Designing a nanobody against a protein E-like adhesin domain

A tryptophan on one of the target's strands was the most distinctive residue of the site, forming an aromatic patch with a nearby phenylalanine. The target was a surface-adhesin protein E-like domain-containing protein from an unclassified Syntrophorhabdus, possibly just one domain of it. All structures and outcomes here were predicted by computer, and none was tested experimentally.

Target sequence: MRLLSGVALLTAILLSVGQAESKEWVNLMSDSDYQYAYEKDSIVHPGKDVVNVWVRRECKDEAARQRVVAGRKEDPVLYKDYRGSKQLIEINCVKRTMDVLSSADYKSNGDTLWSMTFSIRNPDQIPPGSRIDNVADIVCGKE

Starting nanobody: QVQLQESGGGLVQPGGSLRLSCAASGTILGIRSVGWYRQAPGKERELVASIIAGWFIYYAESVEGRFTISRDNVKNTLYLQMNSLKPEDTAMYYCRDKGYDSWGQGTQVTVSS

Predicted structure:
Amino acid sequence: MRLLSGVALLTAILLSVGQAESKEWVNLMSDSDYQYAYEKDSIVHPGKDVVNVWVRRECKDEAARQRVVAGRKEDPVLYKDYRGSKQLIEINCVKRTMDVLSSADYKSNGDTLWSMTFSIRNPDQIPPGSRIDNVADIVCGKE
Amino acid sequence: QVQLQESGGGLVQPGGSLRLSCAASGTILGIRSVGWYRQAPGKERELVASIIAGWFIYYAESVEGRFTISRDNVKNTLYLQMNSLKPEDTAMYYCRDKGYDSWGQGTQVTVSS
Repeated sequence: MRLLSGVALLTAILLSVGQAESKEWVNLMSDSDYQYAYEKDSIVHPGKDVVNVWVRRECKDEAARQRVVAGRKEDPVLYKDYRGSKQLIEINCVKRTMDVLSSADYKSNGDTLWSMTFSIRNPDQIPPGSRIDNVADIVCGKE
Repeated sequence: QVQLQESGGGLVQPGGSLRLSCAASGTILGIRSVGWYRQAPGKERELVASIIAGWFIYYAESVEGRFTISRDNVKNTLYLQMNSLKPEDTAMYYCRDKGYDSWGQGTQVTVSS
């Protein structure tokens, strides 16, 4: 059991301060620009072997955010306040595949910059030992 | 539906570097999985590096630390920066956009002294 039993505590704190605080993001890996996380309370099982979960990547700090924004050529004025991205992914725990159901980019204030929901499914094989394989282990209930 | 064209291959000595490019004719080297594969003579095509779901970068163990995958969404181009090249990296390199189930025609990389 890799998930922390104490994550629900944050939801109670958010109610007291009025934040949008059903969002208990559990940290995953990081890279030079981003901190990755999944939303614990978003995990749902739409079918027998299938798990849906929101994952995000968020700029680690202001320096990282400026590097990311400087490297982004599309819509530079619109993206000046970019903070991170989130995706709803679907993992088949038996076939070890993943698919993106929805994707969104958001600002520091939480507003959506861009979003898309995909109606055509195109699952991809999860490479064993990859970072996404680790996410699958967590959400599929593997110890 | 989407045409992919690799370029940037060539002959290079061991320890050298190459940067492969994969240009797409469509508007989306997208949120779906994109990647680089290679095939040496007499071997099966193998995954070298990929960007899974637009975010999750994977590298084969044999290239991790030496190769870097990236993309430029404005140019609609996927890149593979290959450093510290070894003779065993000699292969035909292909890009793939799994969202469209598309492959490029390949670009040859030959590492030889």

Residues are numbered sequentially along each chain, without an antibody numbering scheme. Each step made replacements in the incumbent, the best design up to that point, and was judged against it.

Step 1. Per the model, binder Ala53 to Gly probably enhanced recognition of the target. Alanine, in CDR2, had hydrogen bonded through its backbone to target Gln87 and rested against target Met98. Glycine kept only the hydrogen bond, while binder Ile52 also left Met98 and binder Lys98 gained a hydrogen bond to the backbone of target Pro123. Glycine's small size and backbone freedom may have let the loop settle more comfortably. Gly53 was carried forward.

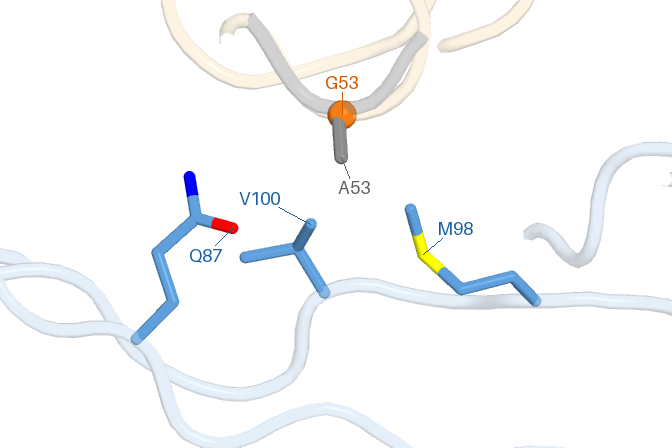
Ala53 to Gly near target Gln87, Met98 and Val100, with the old side chain gray, the new one orange and target residues blue. Only one of the repeated predictions is pictured each time, with dashes for its possible hydrogen bonds; the text follows the consensus of the predictions, so the two can differ.

Step 2. Binder Ile31 to Val and Trp55 to Gln were assessed together, and the predicted verdict was strongly detrimental. Ile31, in CDR1, had lain against target Trp114 and Phe118. Trp55, in CDR2, had touched target Tyr36 and two strand segments, Val55 to Arg57 and Ser85 to Gln87. The variant could not be placed reliably on the target, and this step alone could not divide the blame. Both replacements were dropped.

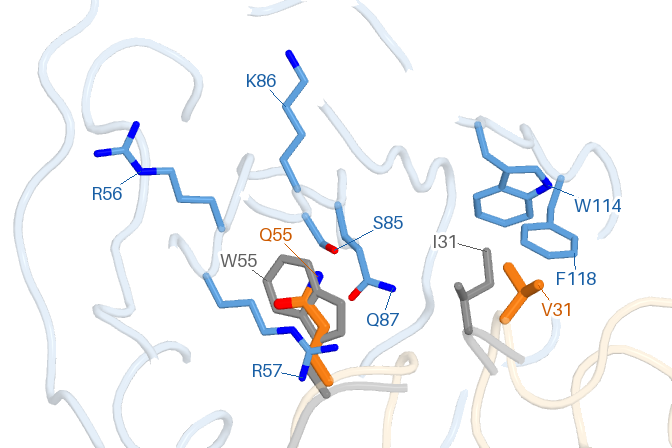
Ile31 to Val and Trp55 to Gln, with target Arg56, Arg57, Ser85, Lys86, Gln87, Trp114 and Phe118.

Step 3. The computed binding call for binder Lys98 to Arg was a gain. In the incumbent, this CDR3 lysine had hydrogen bonded to target Asn122 and Pro123 and lain against target Asp124. Arginine kept those contacts, adding a second hydrogen bond to Asn122 and a salt bridge with Asp124. Its broad guanidinium group can engage several acceptors at once, which plausibly suited this polar, acidic loop. Arg98 joined the incumbent.

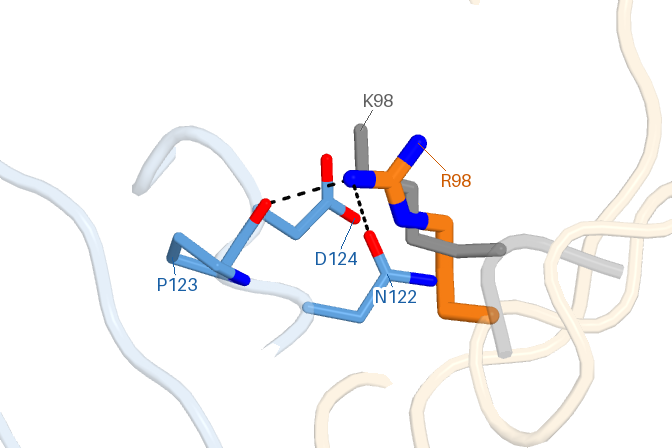
Lys98 to Arg beside target Asn122, Pro123 and Asp124.

Step 4. What binder Trp55 to Gln produced on its own was much weaker predicted binding. No dependable bound arrangement emerged, so this replacement could by itself have accounted for the result of step 2. A flexible amide presumably could not substitute for the broad, rigid indole lying across the target's strands. Trp55 stayed.

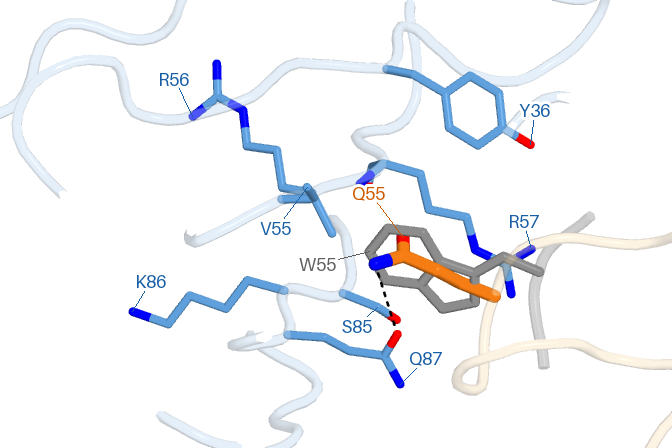
Trp55 to Gln among target Tyr36, Val55, Arg56, Arg57, Ser85, Lys86 and Gln87.

Step 5. When introduced into this binder, Ile31 to His had little effect on modelled binding. Isoleucine had by then been touching target Trp114, Met116 and Phe118, whereas histidine touched Val100 and Phe118. Neighboring binder Arg32 lost its salt bridge with target Asp99, its hydrogen bond to the Val100 backbone and its contact with Phe118. These losses did not show in the outcome, which suggested some tolerance in how CDR1 sat. The incumbent was unchanged.

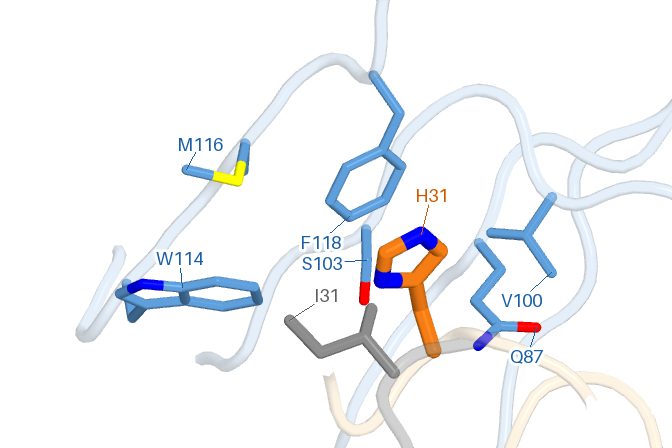
Ile31 to His near target Val100, Ser103, Trp114, Met116 and Phe118.

Step 6. According to the model, binder Leu29 to Ser with Ile31 to Val probably improved recognition. Position 29, also in CDR1, made no lasting target contact in either form. Valine kept target Trp114 and Phe118, gave up Met116 and picked up Val100 and Ser103, while binder Arg32 gained contact with target Asn122. The shorter hydrophobic side chain may have seated better, or serine may have altered the loop, but neither was tested alone. Both were carried forward.

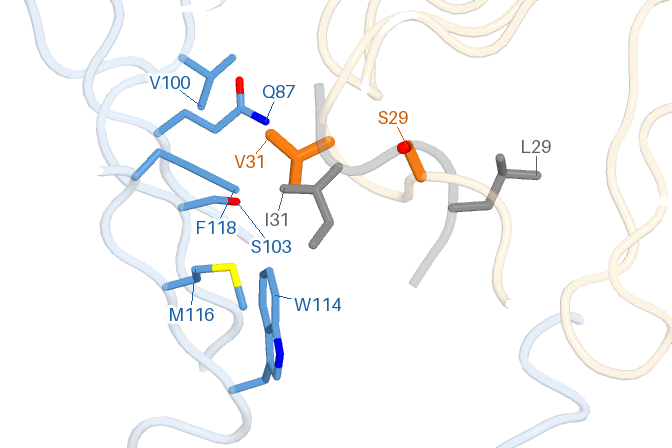
Leu29 to Ser and Ile31 to Val, with target Val100, Ser103, Trp114, Met116 and Phe118.

Step 7. For binder Arg32 to Val with Arg98 to Asn, the computed verdict was heavily detrimental. Arg32 had formed a salt bridge with target Asp99, hydrogen bonded to the backbones of Val100 and Ile120, and touched Phe118 and Asn122. Valine retained only the Asn122 contact. Asn98 offered just a hydrogen bond to target Asp124 in place of arginine's network. Removing both positive charges from beside the aspartates was a likely cause, though the share of each was unknown. Both arginines stayed.

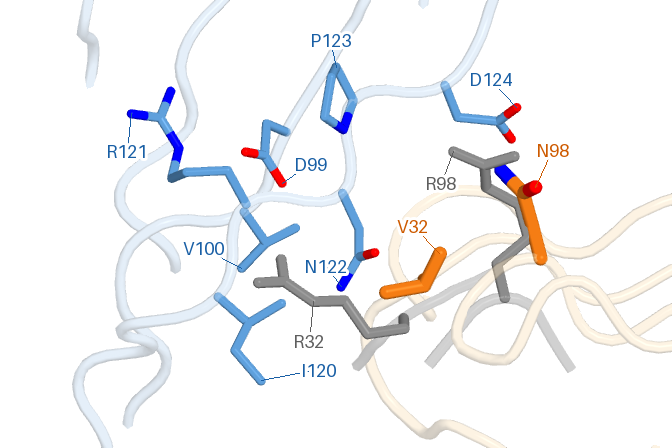
Arg32 to Val and Arg98 to Asn, with target Asp99, Val100 and the loop from Ile120 to Asp124.

Step 8. The predicted call for binder Trp55 to Gln, now in the incumbent carrying Ser29 and Val31, was a large loss. Once more the model found no convincing placement. The revised CDR1 evidently could not compensate for removing the indole from the target's strands, and tryptophan was kept.

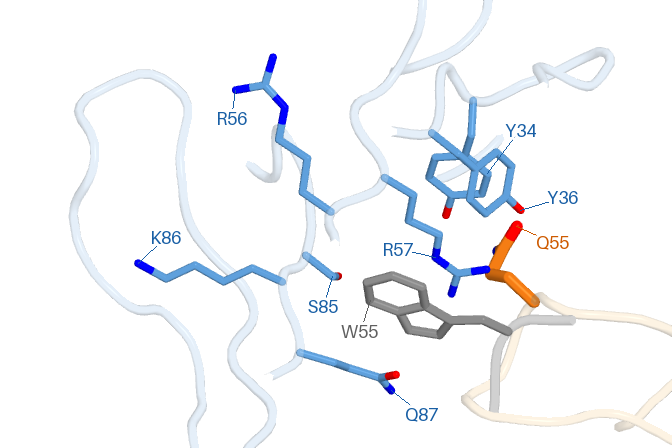
Trp55 to Gln, laid onto the earlier design's pose, with target Tyr36, Arg56, Arg57, Ser85, Lys86 and Gln87.

Step 9. Binder Ile52 to Leu produced weaker predicted binding. This CDR2 isoleucine had nestled against target Met98, Pro127 and Ile132, and leucine reached only the first two. The isomers are similarly hydrophobic but branch at different carbons, so shape probably mattered on this nonpolar patch. Ile52 was retained.

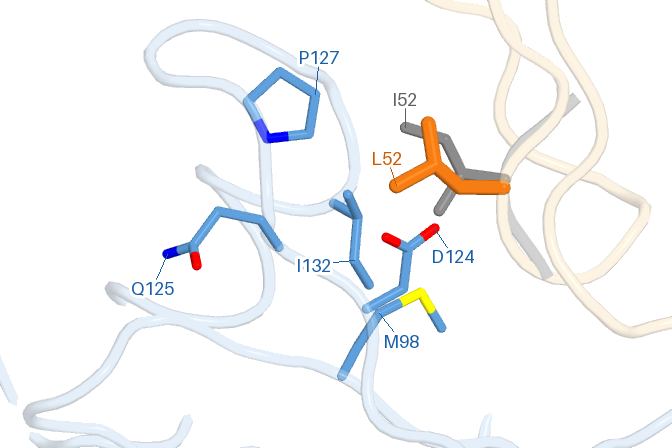
Ile52 to Leu near target Met98, Pro127 and Ile132.

Step 10. Introduced together, binder Ile28 to Leu and Gly30 to Ile improved modelled binding. Neither CDR1 position held a steady contact with the target before or after, so the contacts did not explain the gain. Replacing a glycine can stiffen a loop, but that remained conjecture, and neither replacement could be credited separately. Both entered the incumbent.

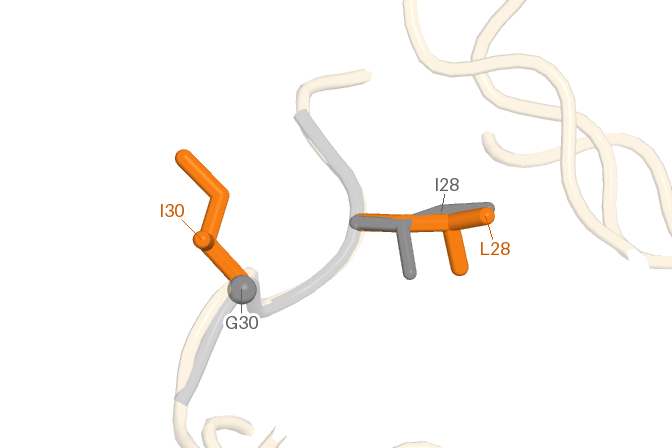
Ile28 to Leu and Gly30 to Ile, with no target residue close enough to be drawn.

Step 11. Per the model, binder Trp55 to Tyr probably impaired recognition severely. Tyrosine still touched target Tyr36, Arg56, Arg57 and Gln87, but it lost Ser85 and Lys86 and exchanged packing against target Val55 for a hydrogen bond to that residue's backbone. Binder Val31, Arg32 and Ile52 each lost a contact too. An aromatic ring alone seemed insufficient, perhaps because the site fitted the larger indole. The incumbent stood.

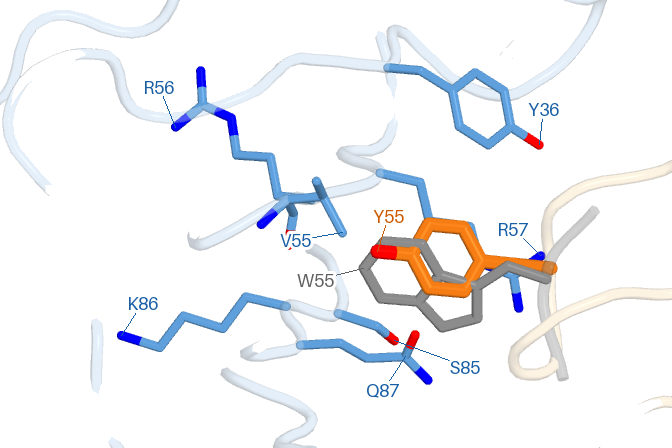
Trp55 to Tyr among target Tyr36, Val55, Arg56, Arg57, Ser85, Lys86 and Gln87.

Step 12. Binder Trp55 to Gln was paired with Tyr100 to Arg, and the predicted verdict was sharply detrimental. Tyr100, in CDR3, had made no regular target contact, and the variant had no trustworthy bound structure. Since Gln55 alone had already done this, little could be learned about Arg100 beyond its failure to rescue the design. Neither was kept.

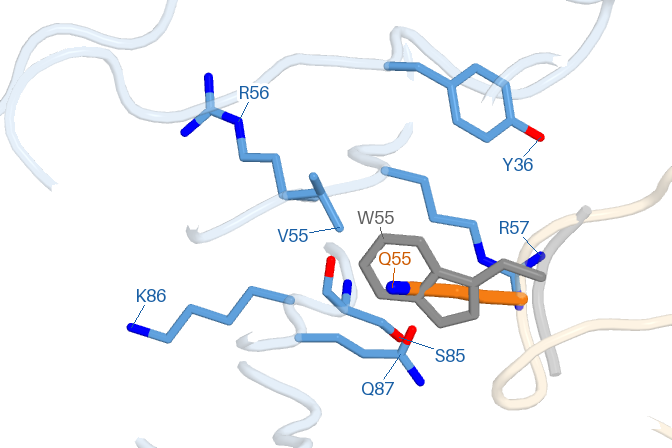
Trp55 to Gln with target Tyr36, Val55, Arg56, Arg57, Ser85, Lys86 and Gln87.

Step 13. The modelled call for binder Tyr58 to Gly was a large loss. The CDR2 tyrosine had covered target Pro127 and Ser130, which glycine scarcely reached. Elsewhere, binder Val31 lost target Trp114, Ile52 lost Ile132 and Trp55 lost Ser85. Aromatic rings stack well on proline, and this one may also have steadied the wider interface. Tyr58 remained.

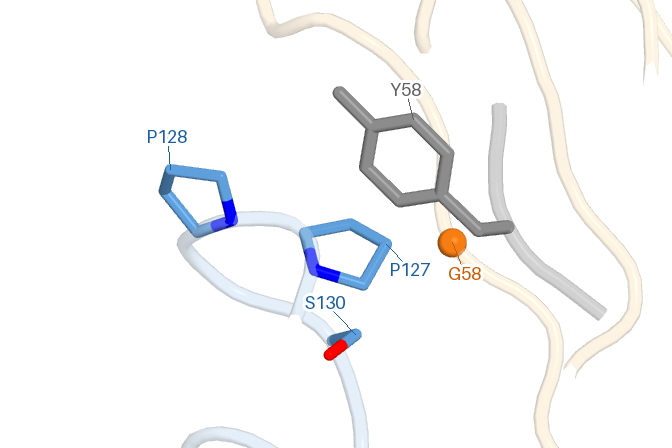
Tyr58 to Gly beside target Pro127, Pro128 and Ser130.

Step 14. Binder Trp55 to Tyr with Arg98 to Ile gave far weaker predicted binding. Isoleucine leaned on target Asn122 and Asp124 without arginine's hydrogen bonds or salt bridge. This time tyrosine touched all of tryptophan's partners and added hydrogen bonds to target Tyr36 and the backbone from Ser85 to Gln87, so more contacts did not ensure a better design. Tyr55 had already fared badly alone, leaving the cost of Ile98 uncertain. Both were discarded.

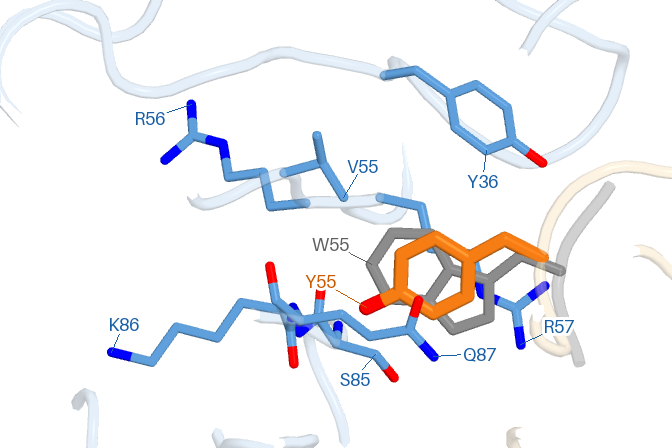
Trp55 to Tyr with target Tyr36, Val55, Arg56, Arg57, Ser85, Lys86 and Gln87.

Step 15. In this binder, Ile52 to Phe left predicted binding about the same. Phenylalanine kept target Met98, Pro127 and Ile132 and extended to Asp124, Gln125 and Ile126. Taken with step 9, this suggested that reaching Ile132 mattered, while the additional surface brought no net benefit. The incumbent kept isoleucine.

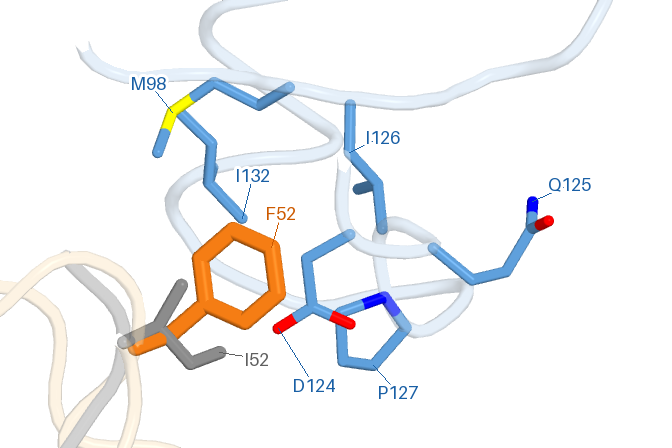
Ile52 to Phe near target Met98, Asp124, Gln125, Ile126, Pro127 and Ile132.

Step 16. The model indicated that binder Arg32 to Tyr with Trp55 to Glu probably damaged recognition greatly. No reliable complex was obtained. Tyrosine removed the charge that had paired with target Asp99, and glutamate removed the indole. Target Arg56, Arg57 and Lys86 might seem to invite an acid, but the tryptophan had packed against them, and a charge was probably a poor substitute for that surface. The two effects could not be separated, and neither replacement was adopted.

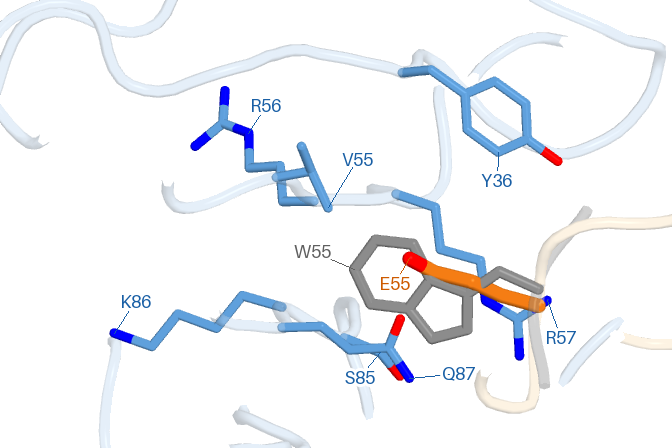
Trp55 to Glu among target Tyr36, Val55, Arg56, Arg57, Ser85, Lys86 and Gln87.

The best design overall was the one from step 10, carrying Leu28, Ser29, Ile30, Val31, Gly53 and Arg98. It was predicted to bind far better than the starting nanobody, with a confidently modelled interface.

Final nanobody: QVQLQESGGGLVQPGGSLRLSCAASGTLSIVRSVGWYRQAPGKERELVASIIGGWFIYYAESVEGRFTISRDNVKNTLYLQMNSLKPEDTAMYYCRDRGYDSWGQGTQVTVSS

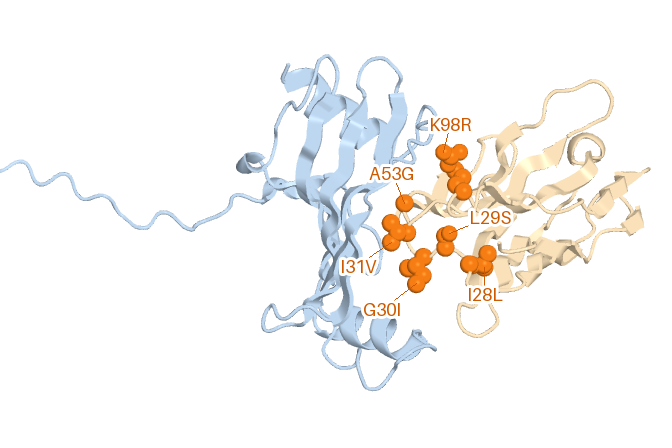
The whole final complex, with the target pale blue, the binder pale orange and side chains that differ from the start as orange spheres.

The predictions favored an interface built around CDR2, with tryptophan at binder position 55 across the target's strands and tyrosine at 58 over target Pro127. Position 52 suited a hydrophobic side chain that reached target Ile132, either isoleucine or phenylalanine, and glycine was preferred to alanine at 53. Arginine was favored at binder position 98, facing target Asp124, and the best design also kept Arg32 against target Asp99, although that residue was never replaced alone. Position 31 was more tolerant, with valine on the target's Trp114 and Phe118 patch in the best design, alongside CDR1 replacements that made no steady contact. The predictions argued against replacing Trp55, even with tyrosine, and against glycine at 58, leucine at 52 or removing both arginines.